# Substitutions in an antibody Fv against a DsrE/DsrF-like protein

The target was a DsrE/DsrF-like family protein. Its site comprised helical surfaces, neighboring loops and a short stretch of strand.

Target sequence: MKNENSILYVQTSDDAERQYSPLVLAQSAKAMDIDAKVYYLGQGLRTLKPETAKNIKLGNFPSIEEMIQKTLDMGIEIFVCEASKQMLGWDKVTLVPGCKIVGAATLNDLVLDAGATMWF

Starting Fv: VH: QVQLVQSGAEVKKPGASVKVSCKGSGYDFANHYIHWVRQAPGQRLEWIGEISPYNGFTKYNQKFKGRVTLTVDISASTAYMELSSLRSEDTAVYYCARPGPETPFRPRKYIWGQGTLVTVSS VL: DVVMTQSPLSLPVTPGEPASISCRSSQSDKYLQLFASYNWYLQKPGQSPQLLIYGATNRASGVPDRFSGSGSGTDFTLKISRVEAEDVGVYYCMQKDPMSITFGQGTKVEIK

Predicted starting complex, target first:
């Protein structure tokens, strides 16, 4: 059943400047008692390599690695598209810990269940 | 009519445990966090923690970490707070609360249970 | 751990006169400060807390305009321009962020 009190945030980009918004907004949603979920699709997966995530740091904000950990610590689920991982040739690549690798059908289910979606 | 109805008052001895229930009705129970808050006589409100019925995620106030367990039974639309190793200072009214209906421009007022008095006497 | 510190803890007032309550957050995590919401509540005897001010400055629906909130960062003030008999009770500030909810000690406002 659709959860009107939920937002799905989808990261599709590997641009360093775009990595913060979905994580910041998901954390803000949690502060507002909104159920937030984050999903990484396509080129967005490139930022989930531990070294890449650790080295993306803007201003006085935490690194993206730290931002991901904070997001998980708030009870916000982070999903990663398995098909995207395979298209990148990353069958053996280890991503930042705590993310759930899921199939494309899961994204469709998440979208249909969400009260709103935001794409980055 | 969103409602939270709590279990009745309890009297416990030091060292025992208590489990307070909070039954939600009038809404989809899985979709809203449940917060637990207590207030000892003449004391401040204290947040105990929160639980998501959707995925079971819990976060606890550090003061109670190790002694409190929050759980849910989705099929019964009921949340539970269990506090162990009770002390006399745990005597308080315990409340469950959920966020109120979403509105576009105003913060959600919390919907509160009626409170459950737990008395710990030595 | 966040601590919310209120001052004063007891505030006897004469009806028709102003009252002011201050609150300070000990939040040291600069990142979490960006998400913190600061609310003021009034708890009358035997009742659950009622929201007066949200987001430090915004009056909740149905709250008289004699109540106002101000402040930024970690320092916040609730003012009552002219206290009425119905305003007695315990006033709490509260911080909510993605990780926690923390209440201040409470300020008991009573008619002297």
């Amino acid at each position: 059943m659709k959860n009107e009190n939920s937002i799905l945030y989808v990261q599709t980009s590997d641009d360093a400047e775009r990595q913060y918004s979905p994580l910041v907004l998901a954390q803000s949603a949690k502060a507002m008692d909104i159920d937030a979920k984050v999903y990484y699709l396509g080129q967005g997966l490139r930022t989930l390599k531990p070294e890449t995530a650790k080295n993306i740091k803007l201003g006085n904000f935490p690194s993206i690695e730290e931002m991901i950990q904070k997001t998980l610590d708030m009870g916000i689920e982070i999903f990663v598209c398995e098909a995207s991982k395979q298209m990148l040739g990353w069958d053996k690549v280890t991503l930042v810990p705590g993310c759930k690798i899921v199939g494309a059908a899961t994204l469709n289910d998440l979208v249909l269940d969400a009260g709103a979606t935001m794409w980055f | 009519q969103v409602q939270l109805v709590q279990s009745g008052a309890e009297v416990k001895k030091p060292g025992a445990s208590v489990k307070v229930s909070c039954k939600g009705s009038g809404y989809d129970f899985a979709n809203h966090y449940i917060h637990w808050v207590r207030q000892a006589p003449g004391q401040r409100l204290e947040w105990i923690g929160e639980i998501s019925p959707y995925n079971g995620f819990t976060k606890y106030n550090q003061k109670f970490k190790g002694r409190v367990t929050l759980t849910v039974d989705i099929s019964a639309s009921t949340a539970y707070m269990e506090l162990s190793s009770l002390r006399s200072e745990d005597t308080a009214v315990y409340y469950c609360a959920r966020p109120g209906p979403e509105t576009p421009f105003r913060p959600r007022k919390y919907i509160w249970g009626q409170g459950t008095l737990v008395t710990v006497s030595s | 751990d966040v601590v919310m510190t209120q001052s004063p803890l007891s505030l006897p007032v004469t009806p028709g006169e102003p009252a002011s309550i201050s609150c300070r957050s000990s939040q040291s995590d600069k990142y979490l400060q960006l998400f913190a919401s600061y609310n003021w509540y009034l708890q009358k005897p035997g009742q659950s807390p009622q929201l007066l001010i949200y987001g430090a400055t915004n009056r909740a629906s149905g709250v008289p305009d004699r109540f106002s909130g101000s402040g930024s960062g970690t320092d916040f003030t609730l003012k009552i321009s002219r206290v009425e008999a119905e305003d007695v009770g315990v006033y709490y500030c509260m911080q909510k962020d993605p990780m926690s909810i923390t209440f201040g000690q409470g300020t008991k406002v009573e008619i002297k």

The prefixes H: and L: mark the binder's heavy and light chains, each numbered sequentially, and unprefixed residues belong to the target. All structures and outcomes came from predicting and comparing interfaces, and none was measured. Each mutant was built on and judged against the current lead, initially the starting Fv.

## Y to F at position L:31

L:Y31 hydrogen-bonded to Q27 and lay against Q27, F61, P62, M67 and K70. Per the model, phenylalanine probably lowered affinity. The ring lost Q27 but kept its other partners, suggesting that the hydroxyl mattered.

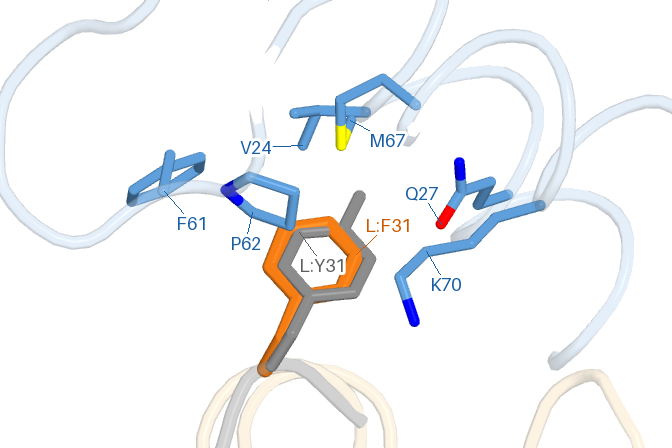
Y to F at position L:31, with the old side chain gray, the new orange, and target residues including Q27 and F61 blue. Throughout, dashed lines are the polar contacts of just the one model drawn; some don't hold up in repeat predictions, and the text doesn't count them.

## F to V at position L:35

L:F35 covered V24, Q27 and S28. With valine, the predicted result was a loss in binding. It only grazed V24, S28 and A31, and although L:P98 gained contact with Q27, valine was probably too short to cover this helical surface.

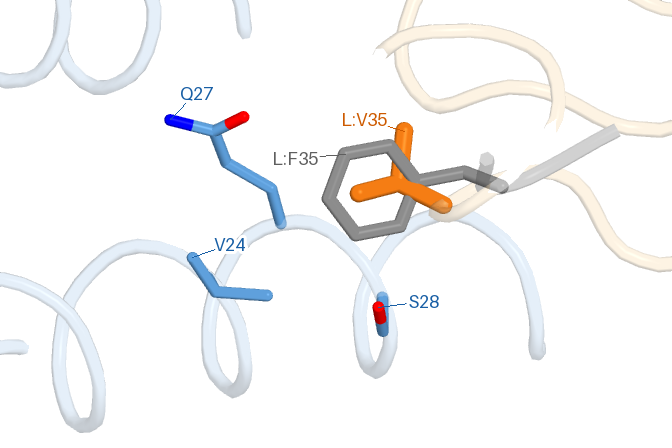
F to V at position L:35, with target V24, Q27 and S28.

## K to N at position L:96

L:K96 formed a salt bridge with D33. For the asparagine mutant, predicted binding deteriorated sharply. No reliable pose emerged, but a shorter, neutral side chain presumably could not replace that charge pair.

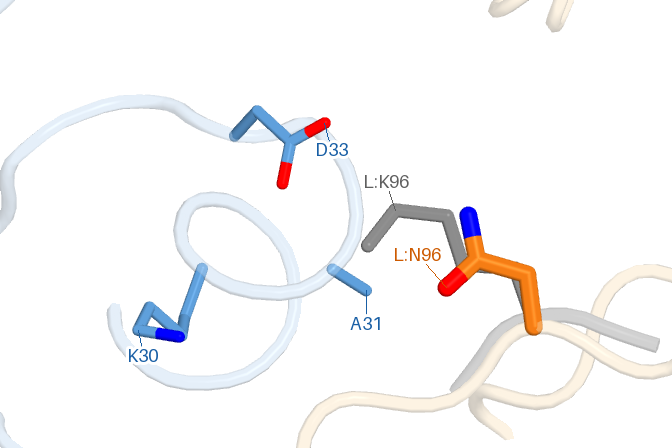
K to N at position L:96, with target K30, A31 and D33.

## Y to M at position L:31

Methionine replaced the tyrosine lying between Q27 and the patch around F61. Modelled binding trailed the current lead's by a wide margin. The pose was uncertain, so I can only infer that a flexible hydrophobic chain was a poor substitute for a flat ring.

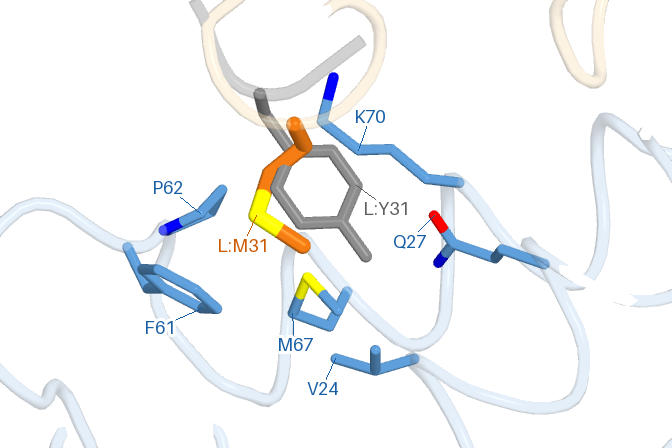
Y to M at position L:31, with target Q27, F61 and M67.

## Y to D at position L:31

Aspartate put a charge where tyrosine had touched F61, P62 and M67. Once it was in the sequence, expected affinity was much lower. The complex could not be placed confidently, though losing the ring and bringing a carboxylate near nonpolar residues were both plausible costs.

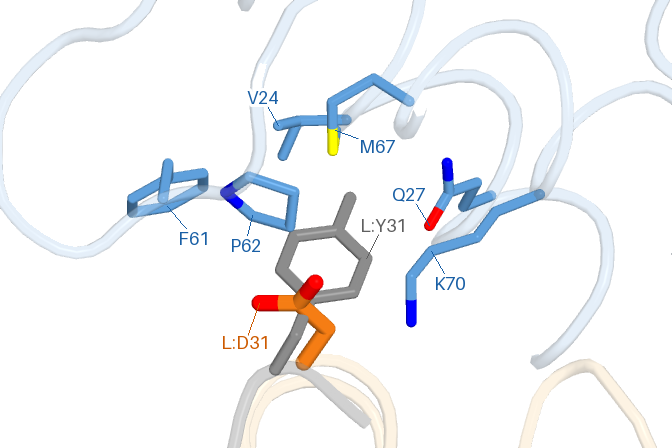
Y to D at position L:31, with target F61, M67 and K70.

## N to Y at position H:31

H:N31 rested against N3. According to the prediction, the tyrosine mutant bound about as well as the current lead, which was kept. Tyrosine reached K2 as well as N3, but the hydrogen bond from H:H35 to D33 disappeared, perhaps cancelling any gain.

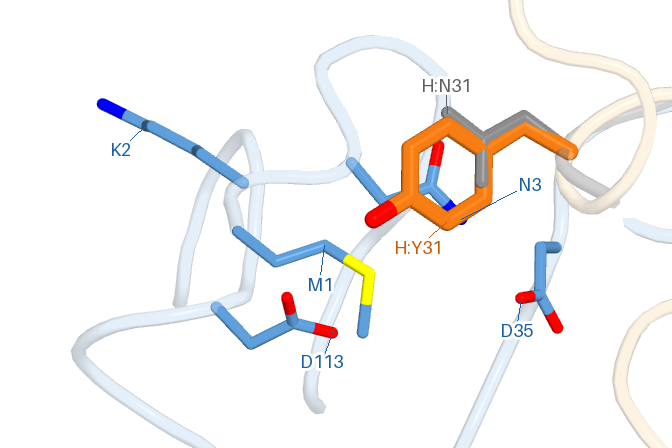
N to Y at position H:31, with target K2 and N3.

## L to Y at position L:34

L:L34 leaned on F61. Per the model, tyrosine probably made little difference to affinity, and it was not kept. It found no stable partner, while H:N55 gained a hydrogen bond to E77. Either these changes balanced or the leucine contributed little.

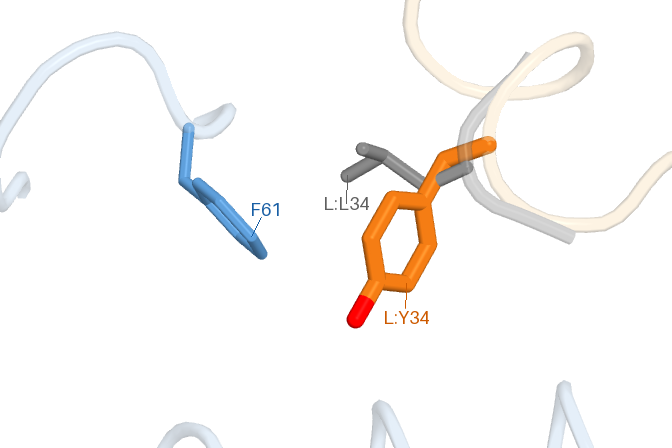
L to Y at position L:34, with target F61.

## Y to N at position L:31

Asparagine replaced the tyrosine that bonded to Q27 and covered the F61 patch. The computed result was a large loss in binding. There was no trustworthy pose to inspect, but hydrogen-bonding capacity without the ring's reach and surface appeared insufficient.

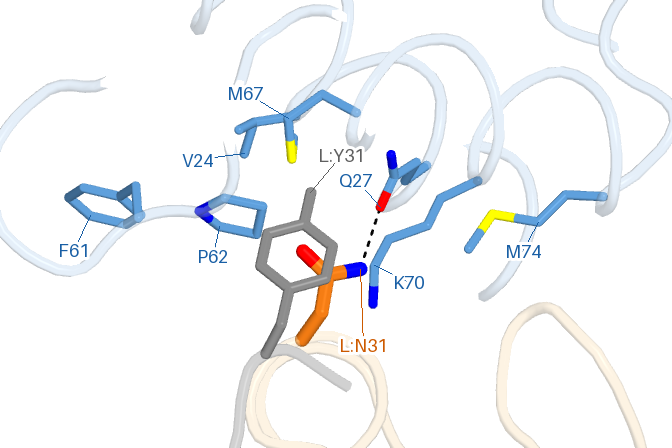
Y to N at position L:31, with target Q27, F61 and M67.

## S to N at position H:52

H:S52 had no consistent contact with the target. For the asparagine mutant, predicted binding improved, and it became the current lead. H:N52 hydrogen-bonded to D35, probably because its amide reached farther than serine's hydroxyl. In the same loop, H:Y54 gained contact with N3 and H:N55 bonded to E77.

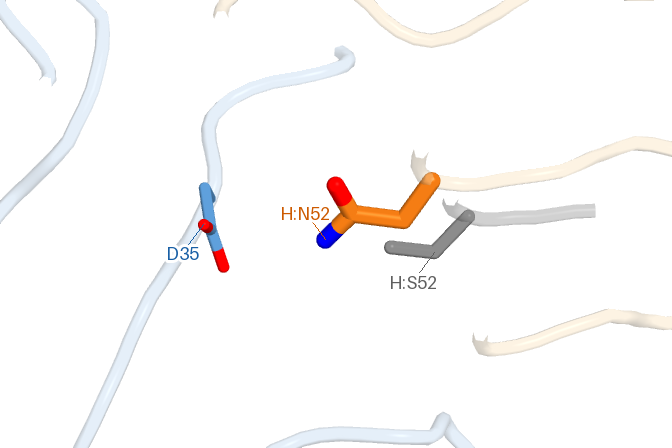
S to N at position H:52, with target D35.

## F to Y at position H:57

H:F57 sat against M74 and G75. Modelled binding by the tyrosine mutant resembled that of the current lead, which stayed. Tyrosine kept both contacts and hydrogen-bonded to the backbone of D73 and G75, but a salt bridge between L:D29 and K70 was lost. The new bonds may merely have replaced bonds to water.

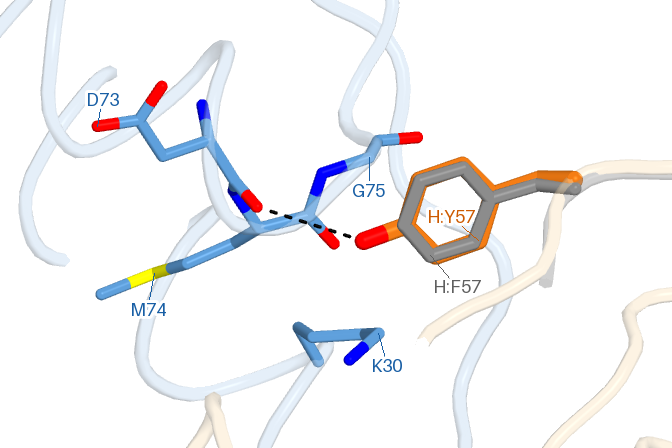
F to Y at position H:57, with target D73, M74 and G75.

## Y to R at position H:54

H:Y54 lay against N3. With arginine in the sequence, expected affinity was higher, and the substitution was carried forward. H:R54 only brushed N3, D35, K37 and D113, so direct contacts did not explain the gain. Attraction to the nearby aspartates may have helped.

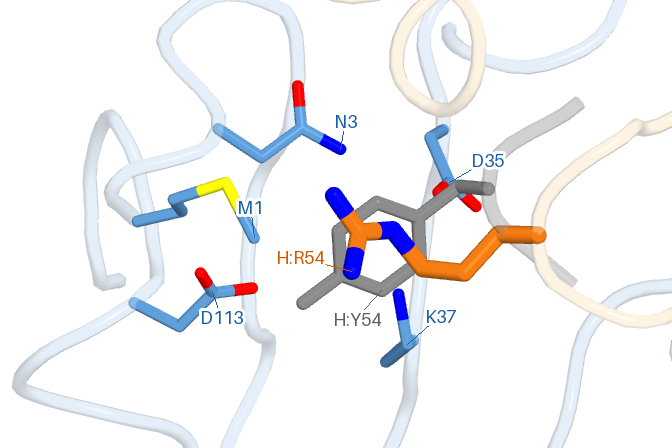
Y to R at position H:54, with target N3, D35, K37 and D113.

## D to N at position L:97

L:D97 made only glancing contact with A31. According to the prediction, the asparagine mutant bound much like the current lead, and it was set aside. The same light contact persisted, suggesting that the charge mattered little.

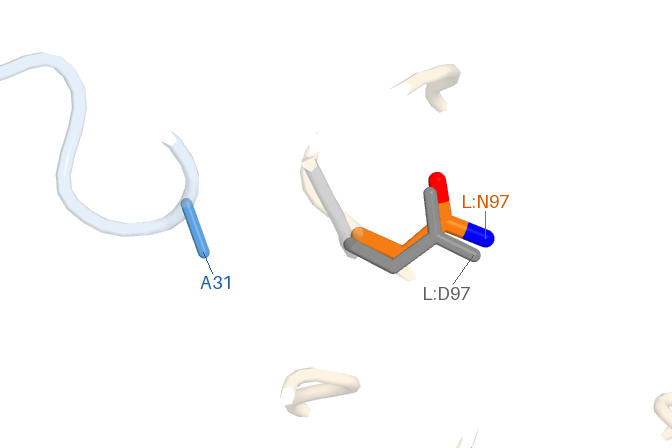
D to N at position L:97, with target A31.

## N to L at position H:31

In the current lead, H:N31 touched N3 and made a backbone hydrogen bond to N5. Per the model, leucine probably lowered affinity. It kept N3, but both that bond and the contact of H:H32 with N5 vanished. Gains elsewhere, including salt bridges from H:R54 to D35 and E77, apparently did not compensate. Since tyrosine had been tolerated earlier, I suspect a shifted loop more than side-chain size.

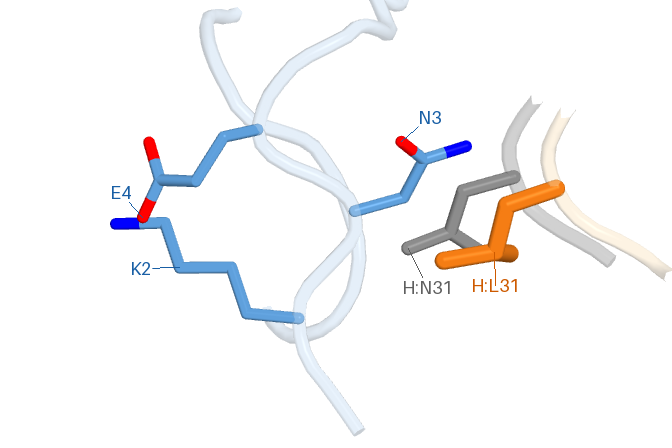
N to L at position H:31, with target K2, N3 and E4.

## R to K at position H:108

H:R108 scarcely reached M32. With lysine, the predicted result was rough parity in binding, so arginine stayed. Lysine preserved the charge and hydrogen-bonded to N5, a contact that seemed to add little.

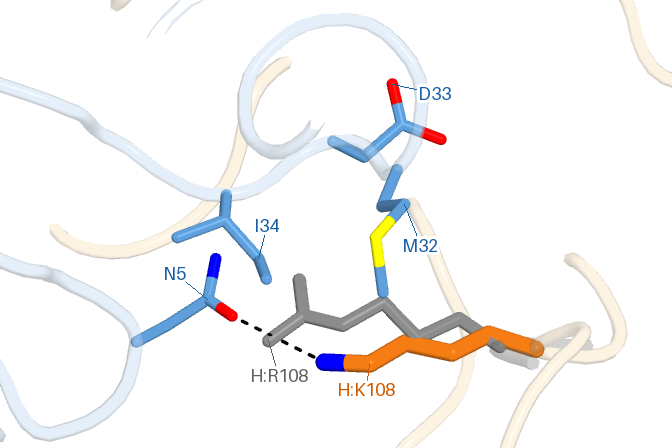
R to K at position H:108, with target N5, M32 and D33.

## Y to F at position L:31, alongside H:N52 and H:R54

L:Y31 still bonded to Q27 and covered the F61 patch. For the phenylalanine mutant, predicted binding deteriorated. This time the ring kept every packing partner, including Q27, which pointed more directly to the missing hydrogen bond as the cause.

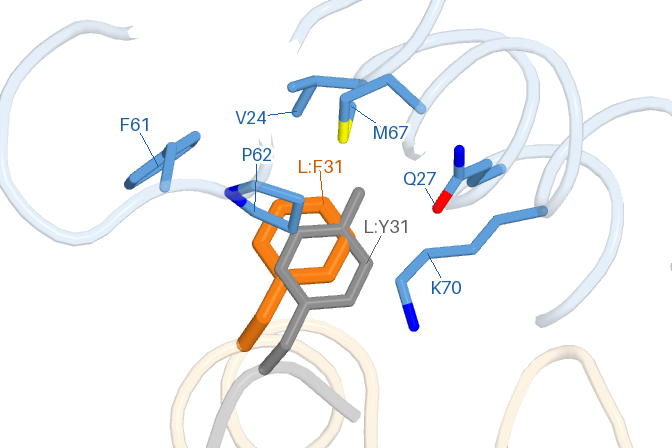
Y to F at position L:31, with target Q27, F61 and P62.

## T to S at position L:57

L:T57 made no lasting contact with the target. Computed binding by the serine mutant resembled that of the current lead, which was retained. Serine made no such contact either, so the lost methyl group was probably irrelevant to the interface.

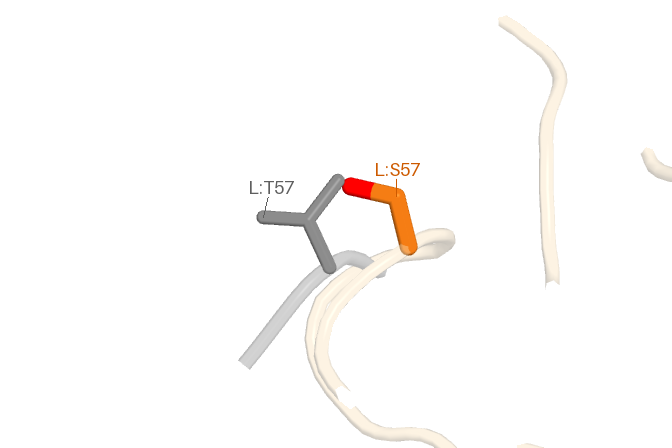
T to S at position L:57, with no target residue close enough to draw.

## E to P at position H:102

H:E102 only skimmed N5. Once proline was in place, expected affinity was higher, and this mutant became the current lead. H:P102 settled against N5, while H:R108 gained contact with D33 and a hydrogen bond to the M32 backbone. Proline may have stiffened CDR-H3 in a suitable shape, and removing a negative charge from a loop facing D33 may also have helped.

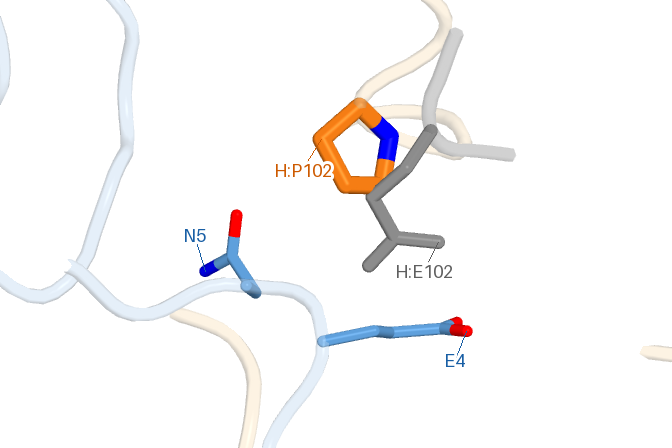
E to P at position H:102, with target E4 and N5.

## The resulting design

The best design combined S to N at position H:52, Y to R at position H:54 and E to P at position H:102. It was predicted to bind far better than the start. In its confidently modelled interface, H:R54 formed a salt bridge with D35, though it also lay near the like-charged K37.

Final Fv: VH: QVQLVQSGAEVKKPGASVKVSCKGSGYDFANHYIHWVRQAPGQRLEWIGEINPRNGFTKYNQKFKGRVTLTVDISASTAYMELSSLRSEDTAVYYCARPGPPTPFRPRKYIWGQGTLVTVSS VL: DVVMTQSPLSLPVTPGEPASISCRSSQSDKYLQLFASYNWYLQKPGQSPQLLIYGATNRASGVPDRFSGSGSGTDFTLKISRVEAEDVGVYYCMQKDPMSITFGQGTKVEIK

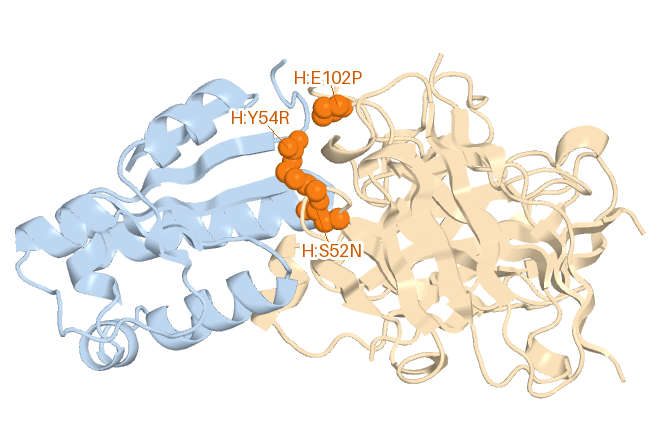
The whole complex, with the target pale blue, the binder pale orange and the substituted side chains as orange spheres.

## What this target wants

On the light chain, the predictions favored tyrosine at L:31, with a ring for the F61 patch and a hydroxyl for Q27. They also favored a broad side chain, phenylalanine, at L:35 and a positive lysine at L:96 opposite D33. That aspartate also accepted hydrogen bonds from H:H35 and H:Y110, while H:E50 paired with K30, although these heavy-chain positions were never varied.

On the heavy chain, the predictions favored an amide reaching D35 from H:52, arginine at H:54 and proline at H:102. The substitutions tried at H:57, H:108, L:34, L:57 and L:97 made little difference, even where they added hydrogen bonds. The changes to avoid, by these predictions, were leucine at H:31, shrinking L:F35, removing the L:Y31 hydroxyl and, above all, giving up the ring at L:31 or the lysine at L:96.